The nanobody studied here covers a patch of strands and loops on a bacterial DUF2846 domain-containing protein, a surface that mixes aromatic and aliphatic side chains with polar and charged ones. All structures and effects on binding are estimates from a structure prediction model, not measurements.

Target sequence: MAVPPIPAGEARLWFYRDGGPYEIQASPYLRLNGRVTGIAEPDGAFYRDVAPRHYVVTVDSYLDSYVYQFASIDLAAGKEAYVKVLSMRRDKASGETGFARDIFYTRIIPADTARAEAAPRRFYGGS

Starting nanobody: EVQLVESGGGLVQAGGSLRLSCVASGINSSLLHMAWYRQPPGNERDWVATIERRGTASADSVKGRFTVSRDNAKNTLYLQMNSLEPEDTATYYCWDFKKNIWGQGTLVTVSS

A model of the two together, with the target as the first chain:
Amino acid sequence: MAVPPIPAGEARLWFYRDGGPYEIQASPYLRLNGRVTGIAEPDGAFYRDVAPRHYVVTVDSYLDSYVYQFASIDLAAGKEAYVKVLSMRRDKASGETGFARDIFYTRIIPADTARAEAAPRRFYGGS
Amino acid sequence: EVQLVESGGGLVQAGGSLRLSCVASGINSSLLHMAWYRQPPGNERDWVATIERRGTASADSVKGRFTVSRDNAKNTLYLQMNSLEPEDTATYYCWDFKKNIWGQGTLVTVSS
Repeated sequence: MAVPPIPAGEARLWFYRDGGPYEIQASPYLRLNGRVTGIAEPDGAFYRDVAPRHYVVTVDSYLDSYVYQFASIDLAAGKEAYVKVLSMRRDKASGETGFARDIFYTRIIPADTARAEAAPRRFYGGS
Repeated sequence: EVQLVESGGGLVQAGGSLRLSCVASGINSSLLHMAWYRQPPGNERDWVATIERRGTASADSVKGRFTVSRDNAKNTLYLQMNSLEPEDTATYYCWDFKKNIWGQGTLVTVSS
């Protein structure tokens, strides 16, 4: 896909997610250092142009868990990084009612792999 | 529901040490996903260190001088700061990045 060049003095963060059969009804918030930067749409990708600095990337989840729900990255000017949003199925605890919810988490993916994985996703916006 | 309170800041000479504490209180207050940030006067908050399930990480500017740890029995996160430099002067905040809860901060001033 054709996107504008990274603005001078900035860095670019890409976010992408597969469509996963258990997650199609949820679009959790993504946060950079606690501030919302977007939503993780199923089978989608987007980017944000940001100041070069350290970011802790989190995705909101329905439940506390021991699974990583964050990724950390140092971004330098002119550089890109790729954040994949993943999920796993949570088993219900004994005595819980209702249906199970997925647990969301993030991982930094190496650029070559991430470009291949993100390429088929629907692009829904940039900075 | 969860509250974070930092303490231990103060005035210290360059080369000195301080230990900051961040006490978590409230129902379901765990310290599994925590970070320290600092805000120098007139600047944005900068990352200092993170502690999570697999270990700790810290900014290059503090690596080898600052150590983050936790005491789950006391529900307290610590930042041990050694070999302090004037550029370490800032308000230090603890952050529960899973719950997106920040403490109110504790001021550290490092004099020459």

Numbering is sequential along each chain rather than by an antibody scheme, and residues belong to the binder unless marked as the target's. The strands contribute target R31, R53, H54, V56 and T58, while the loops supply target N33, G34 and the stretch from D64 to F70. Each trial modifies the working design, meaning the best so far.

## Trial 1: L32I+W95M

L32 in CDR1 has no lasting contact, whereas W95 in CDR3 lies against target N33, G34 and V56. With L32I+W95M, the binder is predicted to bind less readily, and both mutations are dropped. The variant cannot be placed reliably, so its contacts are unknown. A flexible methionine may be a poor substitute for the broad indole ring.

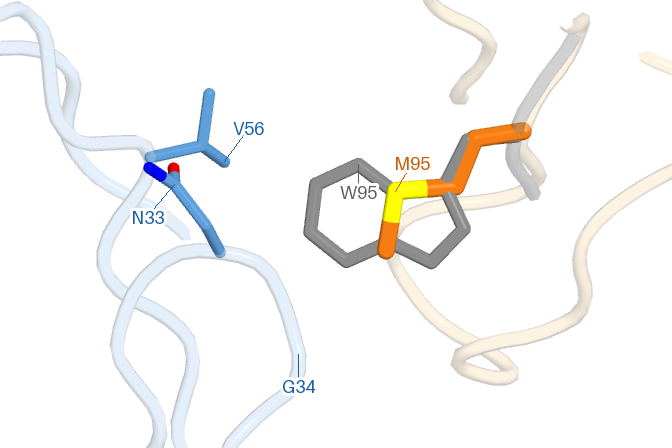
W95M overlaid on the earlier pose near target N33, G34 and V56, with the old side chain gray, the new one orange and target residues blue. Each close-up shows one of several predicted models, with close polar atoms joined by dashes; the text goes by what most predictions agree on, which may be fewer bonds.

## Trial 2: R53I+R54V

Both CDR2 arginines rest against target Y68. Swapping in R53I+R54V is expected to leave an about equally good binder, and the working design stands. Neither shorter side chain keeps a contact, which suggests that the arginines add little at this stage.

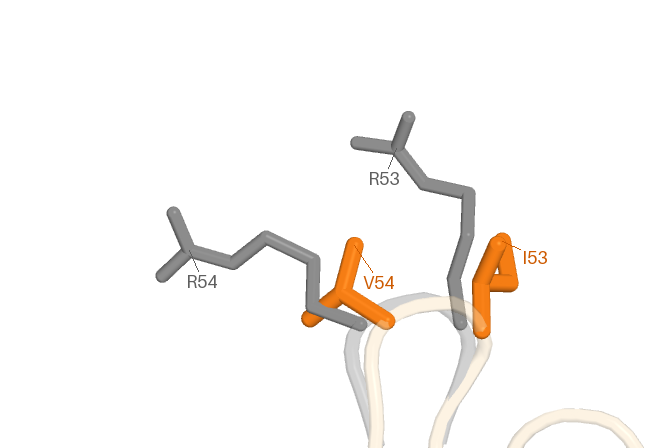
R53I+R54V with the old binder overlaid on the new pose and no target residue close enough to draw.

## Trial 3: L32N+E52Y

L32 makes no regular contact, while E52 in CDR2 meets target F70. The prediction for L32N+E52Y is poorer binding, so the pair is set aside. No dependable pose emerges. Tyrosine could crowd target F70, or asparagine could unsettle CDR1.

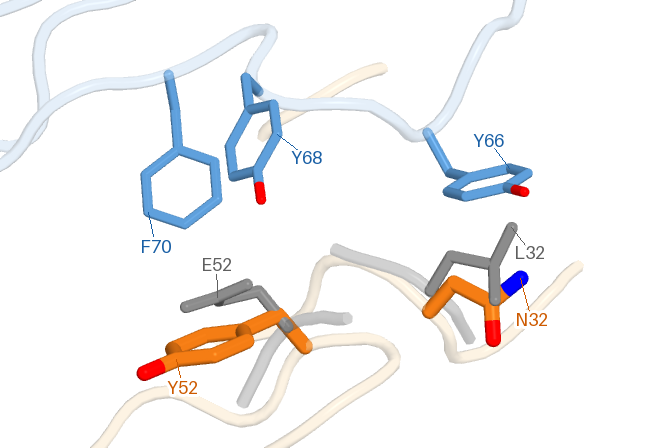
L32N+E52Y near target Y66, Y68 and F70.

## Trial 4: W95N+K99Y

W95 covers target N33, G34 and V56, and K99 in CDR3 grazes target D64. Against the working design, W95N+K99Y is predicted to be the weaker binder and is not kept. Its placement is uncertain, but a second loss involving W95 hints that the large ring matters.

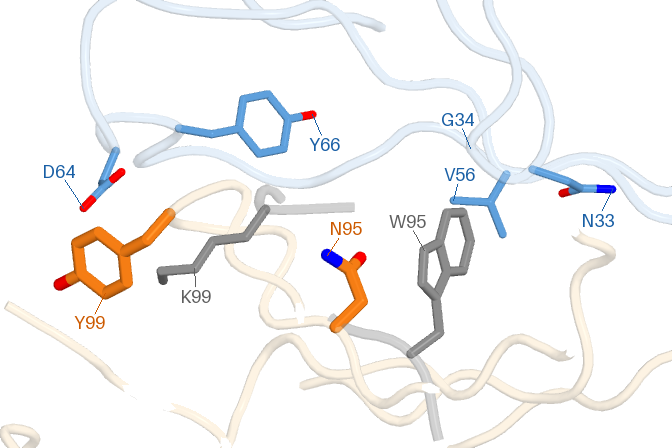
W95N+K99Y near target N33, G34, V56, D64 and Y66.

## Trial 5: K98R+K99N

K98 in CDR3 forms a salt bridge with target D64 and a hydrogen bond to target Q69, while K99 only brushes target D64. Essentially no effect on affinity is expected from K98R+K99N, and the lysines stay. R98 merely skims target D64 and N99 has no partner. The salt bridge thus seems dispensable, as exposed ion pairs competing with water often are.

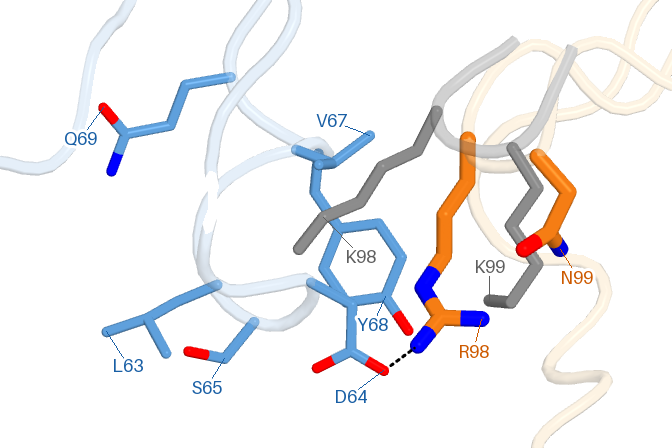
K98R+K99N near target D64, S65 and Q69.

## Trial 6: H33N+K98G

H33 in CDR1 leans on target F70, and K98 bonds with target D64 and Q69. The modelled engagement of H33N+K98G intensifies, and this variant becomes the working design. N33 only grazes target F70, and G98 loses the lysine's interactions. The contacts do not explain the gain, although smaller residues might let the loops settle more comfortably.

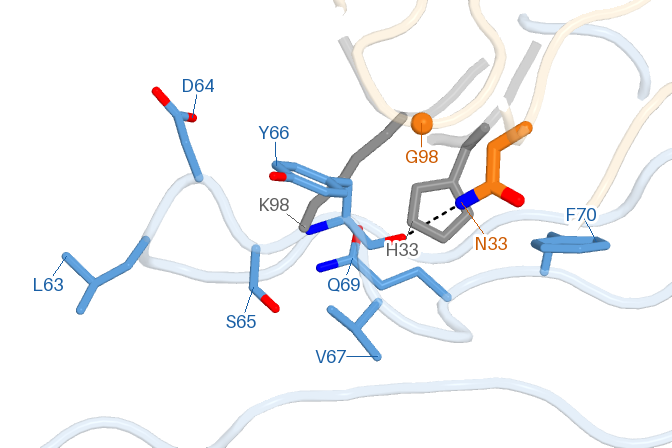
H33N+K98G near target D64, Q69 and F70.

## Trial 7: L32I+F97I

L32 lacks a persistent partner, while F97 in CDR3 sits against target V56 and F70. Carrying L32I+F97I, the binder is predicted to bind far more readily, and both mutations are adopted. I97 keeps the same partners and I32 still has none. A compact, branched side chain may fit this hydrophobic spot better than a ring, though neither mutation is tested alone. The presence of L32I here also makes W95M the likelier cause of the first trial's loss.

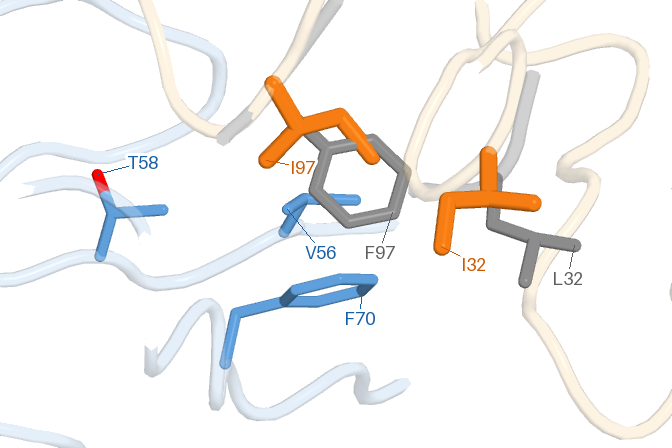
L32I+F97I near target V56, T58 and F70.

## Trial 8: W95Q+G98W

W95 spans target N33, G34 and V56, and G98 has no stable contact. Introducing W95Q+G98W should leave a much weaker binder in the model, so the working design is retained. Q95 only brushes target G34, and W98 meets target Q69. T50 gains target F70, but I97 loses target V56. A tryptophan at 98 apparently cannot make up for the one removed from 95, and may itself displace the loop.

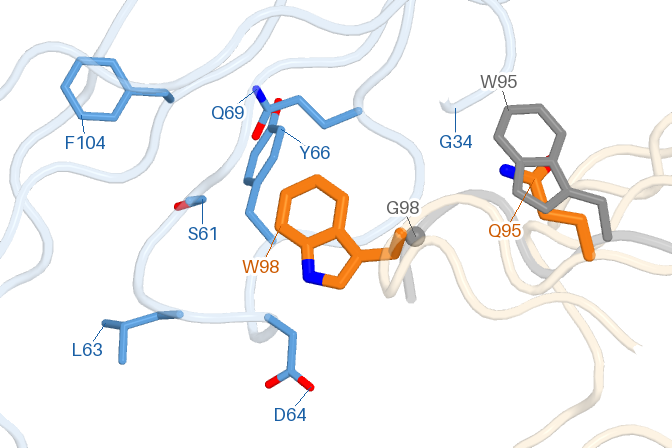
W95Q+G98W near target G34, D64 and Q69.

## Trial 9: I97L+K99L

I97 nestles against target V56 and F70, while K99 is now without a regular contact. The computed outcome of I97L+K99L is much poorer binding, and neither is kept. L97 retains both partners and L99 finds none. However, E52 leaves target F70, and N100 gives up its hydrogen bond to the backbone of target G34 while meeting target R31. Leucine's different branching may shift CDR3.

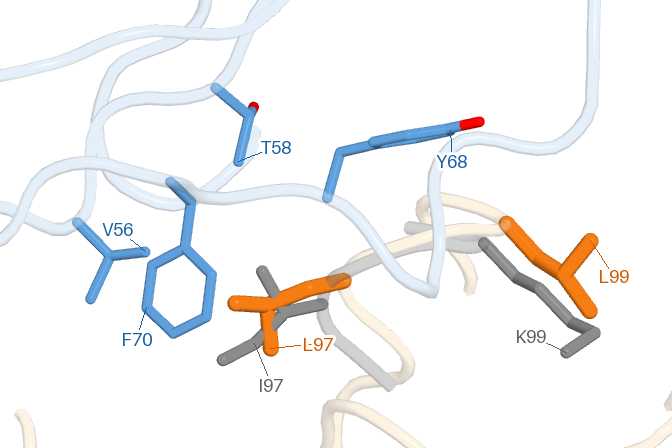
I97L+K99L near target V56, T58, Y68 and F70.

## Trial 10: N33Y+N100K

N33 lies against target F70, and N100 in CDR3 touches target G34 and hydrogen-bonds to its backbone. Relative to the working design, N33Y+N100K is probably a far weaker binder and is discarded. Y33 still meets target F70, but E52 no longer does, and K100 reaches to target D60 without the backbone bond. Losing that bond and crowding target F70 are both plausible causes.

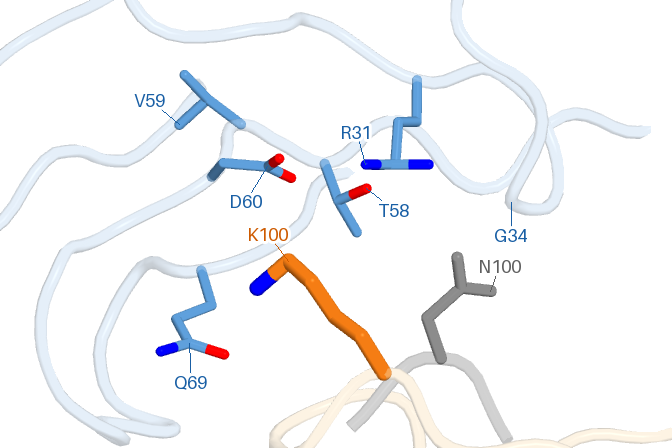
N100K near target R31, G34 and D60.

## Trial 11: S30K+R53P

Neither S30 in CDR1 nor the binder's R53 holds a consistent contact in the working design. The predicted effect of S30K+R53P on affinity is beneficial, and both are carried forward. K30 stays free, while P53 settles against target V67. In addition, I32 reaches target S65, N33 hydrogen-bonds to target Q69, and framework E44 recovers its starting salt bridge with target R53. Proline may stiffen CDR2 while offering a small nonpolar face to the valine, though K30 could also contribute.

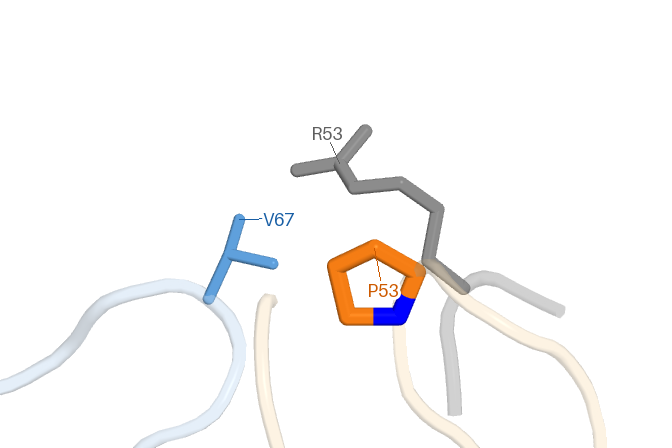
R53P beside target V67.

## Trial 12: I97L+G98A

I97 contacts target V56 and F70, and G98 now skims target D64, S65 and Q69. Engagement is predicted to fade sharply with I97L+G98A, which is rejected. L97 keeps its partners, A98 presses on target S65 and N100 meets target R31, but N33 loses its bond to target Q69. Both leucine variants at 97 fare badly, suggesting that shape matters here as well as hydrophobicity.

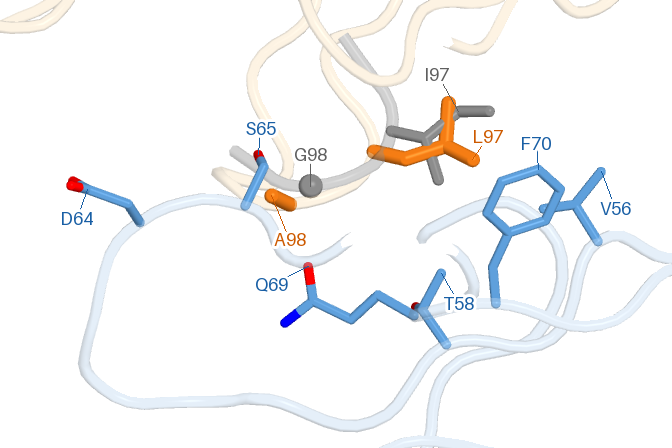
I97L+G98A near target V56, S65, Q69 and F70.

## Trial 13: P53G+G98A

P53 rests on target V67, and G98 lightly touches target D64, S65 and Q69. With P53G+G98A, the binder is expected to bind less readily, so the working design is unchanged. G53 makes no contact and A98 just grazes target Q69. I32 parts from target S65, N33 from target Q69 and R54 from target Y68. CDR2 may loosen, but both G98A variants lose the bond to target Q69, so the added methyl group is also suspect.

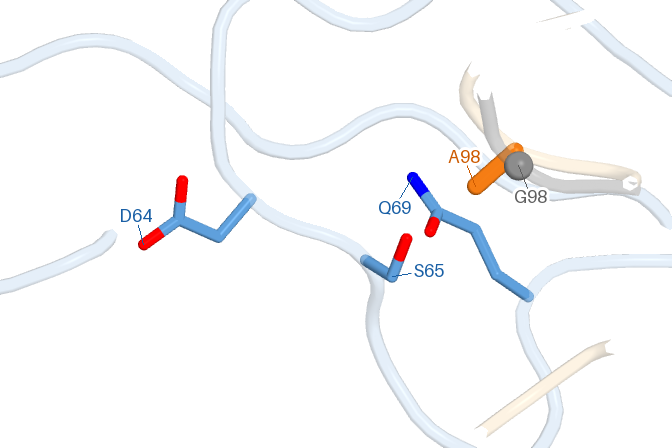
G98A near target D64, S65 and Q69.

## Trial 14: N33L+G98F

N33 hydrogen-bonds to target Q69 and the backbone of target Y66 while touching target F70, and G98 skirts the same loop. Substituting N33L+G98F is predicted to give a much weaker binder, and it is not adopted. L33 meets target Y68 and F70, and F98 meets target D64 and S65. Meanwhile, I32 loses target S65, T50 loses target F70 and I97 loses target V56. Leucine cannot replace the amide's hydrogen bonds, and the ring may wedge the surfaces apart.

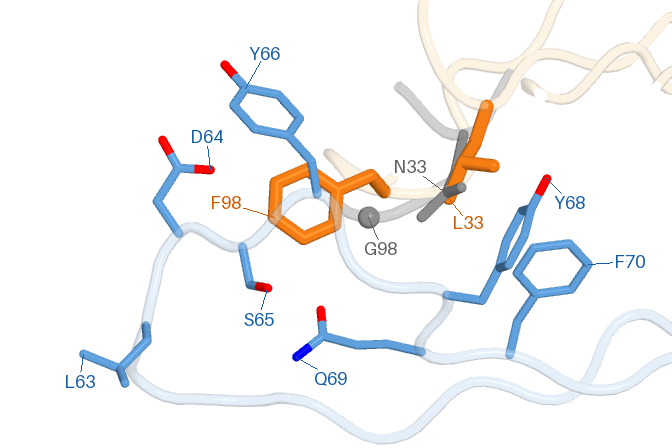
N33L+G98F near target D64, S65, Y68 and F70.

## Trial 15: K30R+N33H

K30 has no lasting contact, whereas N33 bonds to target Y66 and Q69 and touches target F70. For K30R+N33H the model points to poorer binding, and the working design stays. R30 remains free, and H33 lies against target V67 and F70 without those hydrogen bonds. I32, T50 and R54 lose target S65, F70 and Y68, respectively. Since K30R is conservative, the return to histidine is the likelier cause.

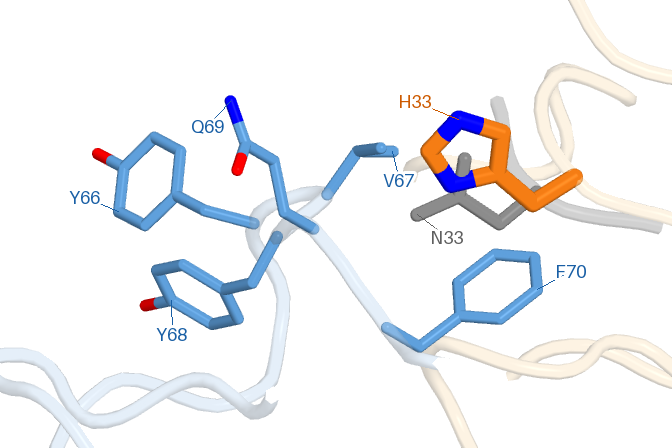
N33H near target Y66, V67, Q69 and F70.

## Trial 16: D96A+I97V

D96 in CDR3 brushes target S65, and I97 bridges target V56 and F70. Compared with the working design, D96A+I97V is predicted to be a far weaker binder and is dropped. A96 touches nothing consistently, and V97 reaches only target F70. I32 loses target S65, and N33 loses its bonds to target Y66 and Q69. Valine appears too short to span the site, although D96 may also have supported the loop.

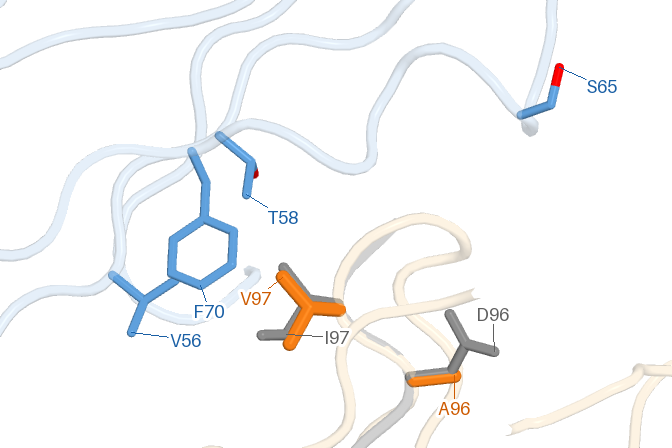
D96A+I97V near target V56, S65 and F70.

## What the target asks of a binder

The best design comes from trial 11 and carries S30K+L32I+H33N+R53P+F97I+K98G. It is predicted to bind far better than the starting nanobody, with a confidently modelled interface.

Final sequence: EVQLVESGGGLVQAGGSLRLSCVASGINSKLINMAWYRQPPGNERDWVATIEPRGTASADSVKGRFTVSRDNAKNTLYLQMNSLEPEDTATYYCWDIGKNIWGQGTLVTVSS

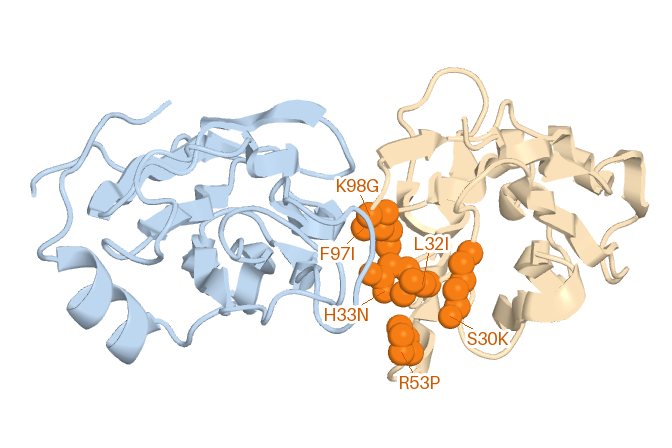
The final complex, with the target pale blue, the binder pale orange and side chains that differ from the start as orange spheres.

Because mutations come in pairs, preferences at single positions remain inferences. The predictions favor a hydrophobic center, with the broad ring of W95 over target N33, G34 and V56, and isoleucine at 97 between target V56 and F70. Around it they favor small amides: N33 bonding to target Q69 and the backbone of target Y66, and N100 to the backbone of target G34. Glycine suits position 98, as proline suits position 53 beside target V67.

The framework, never mutated here, holds the other side of the site. Y37 bonds to target N33, W47 lies against target H54, and acidic E44 and D46 pair with target R53.

The predictions argue against smaller residues at 95, leucine or valine at 97, larger or nonpolar residues at 33, lysine at 100, and alanine or aromatic rings at 98. Overall, they favor close fit and well-placed hydrogen bonds over added bulk or a salt bridge to target D64.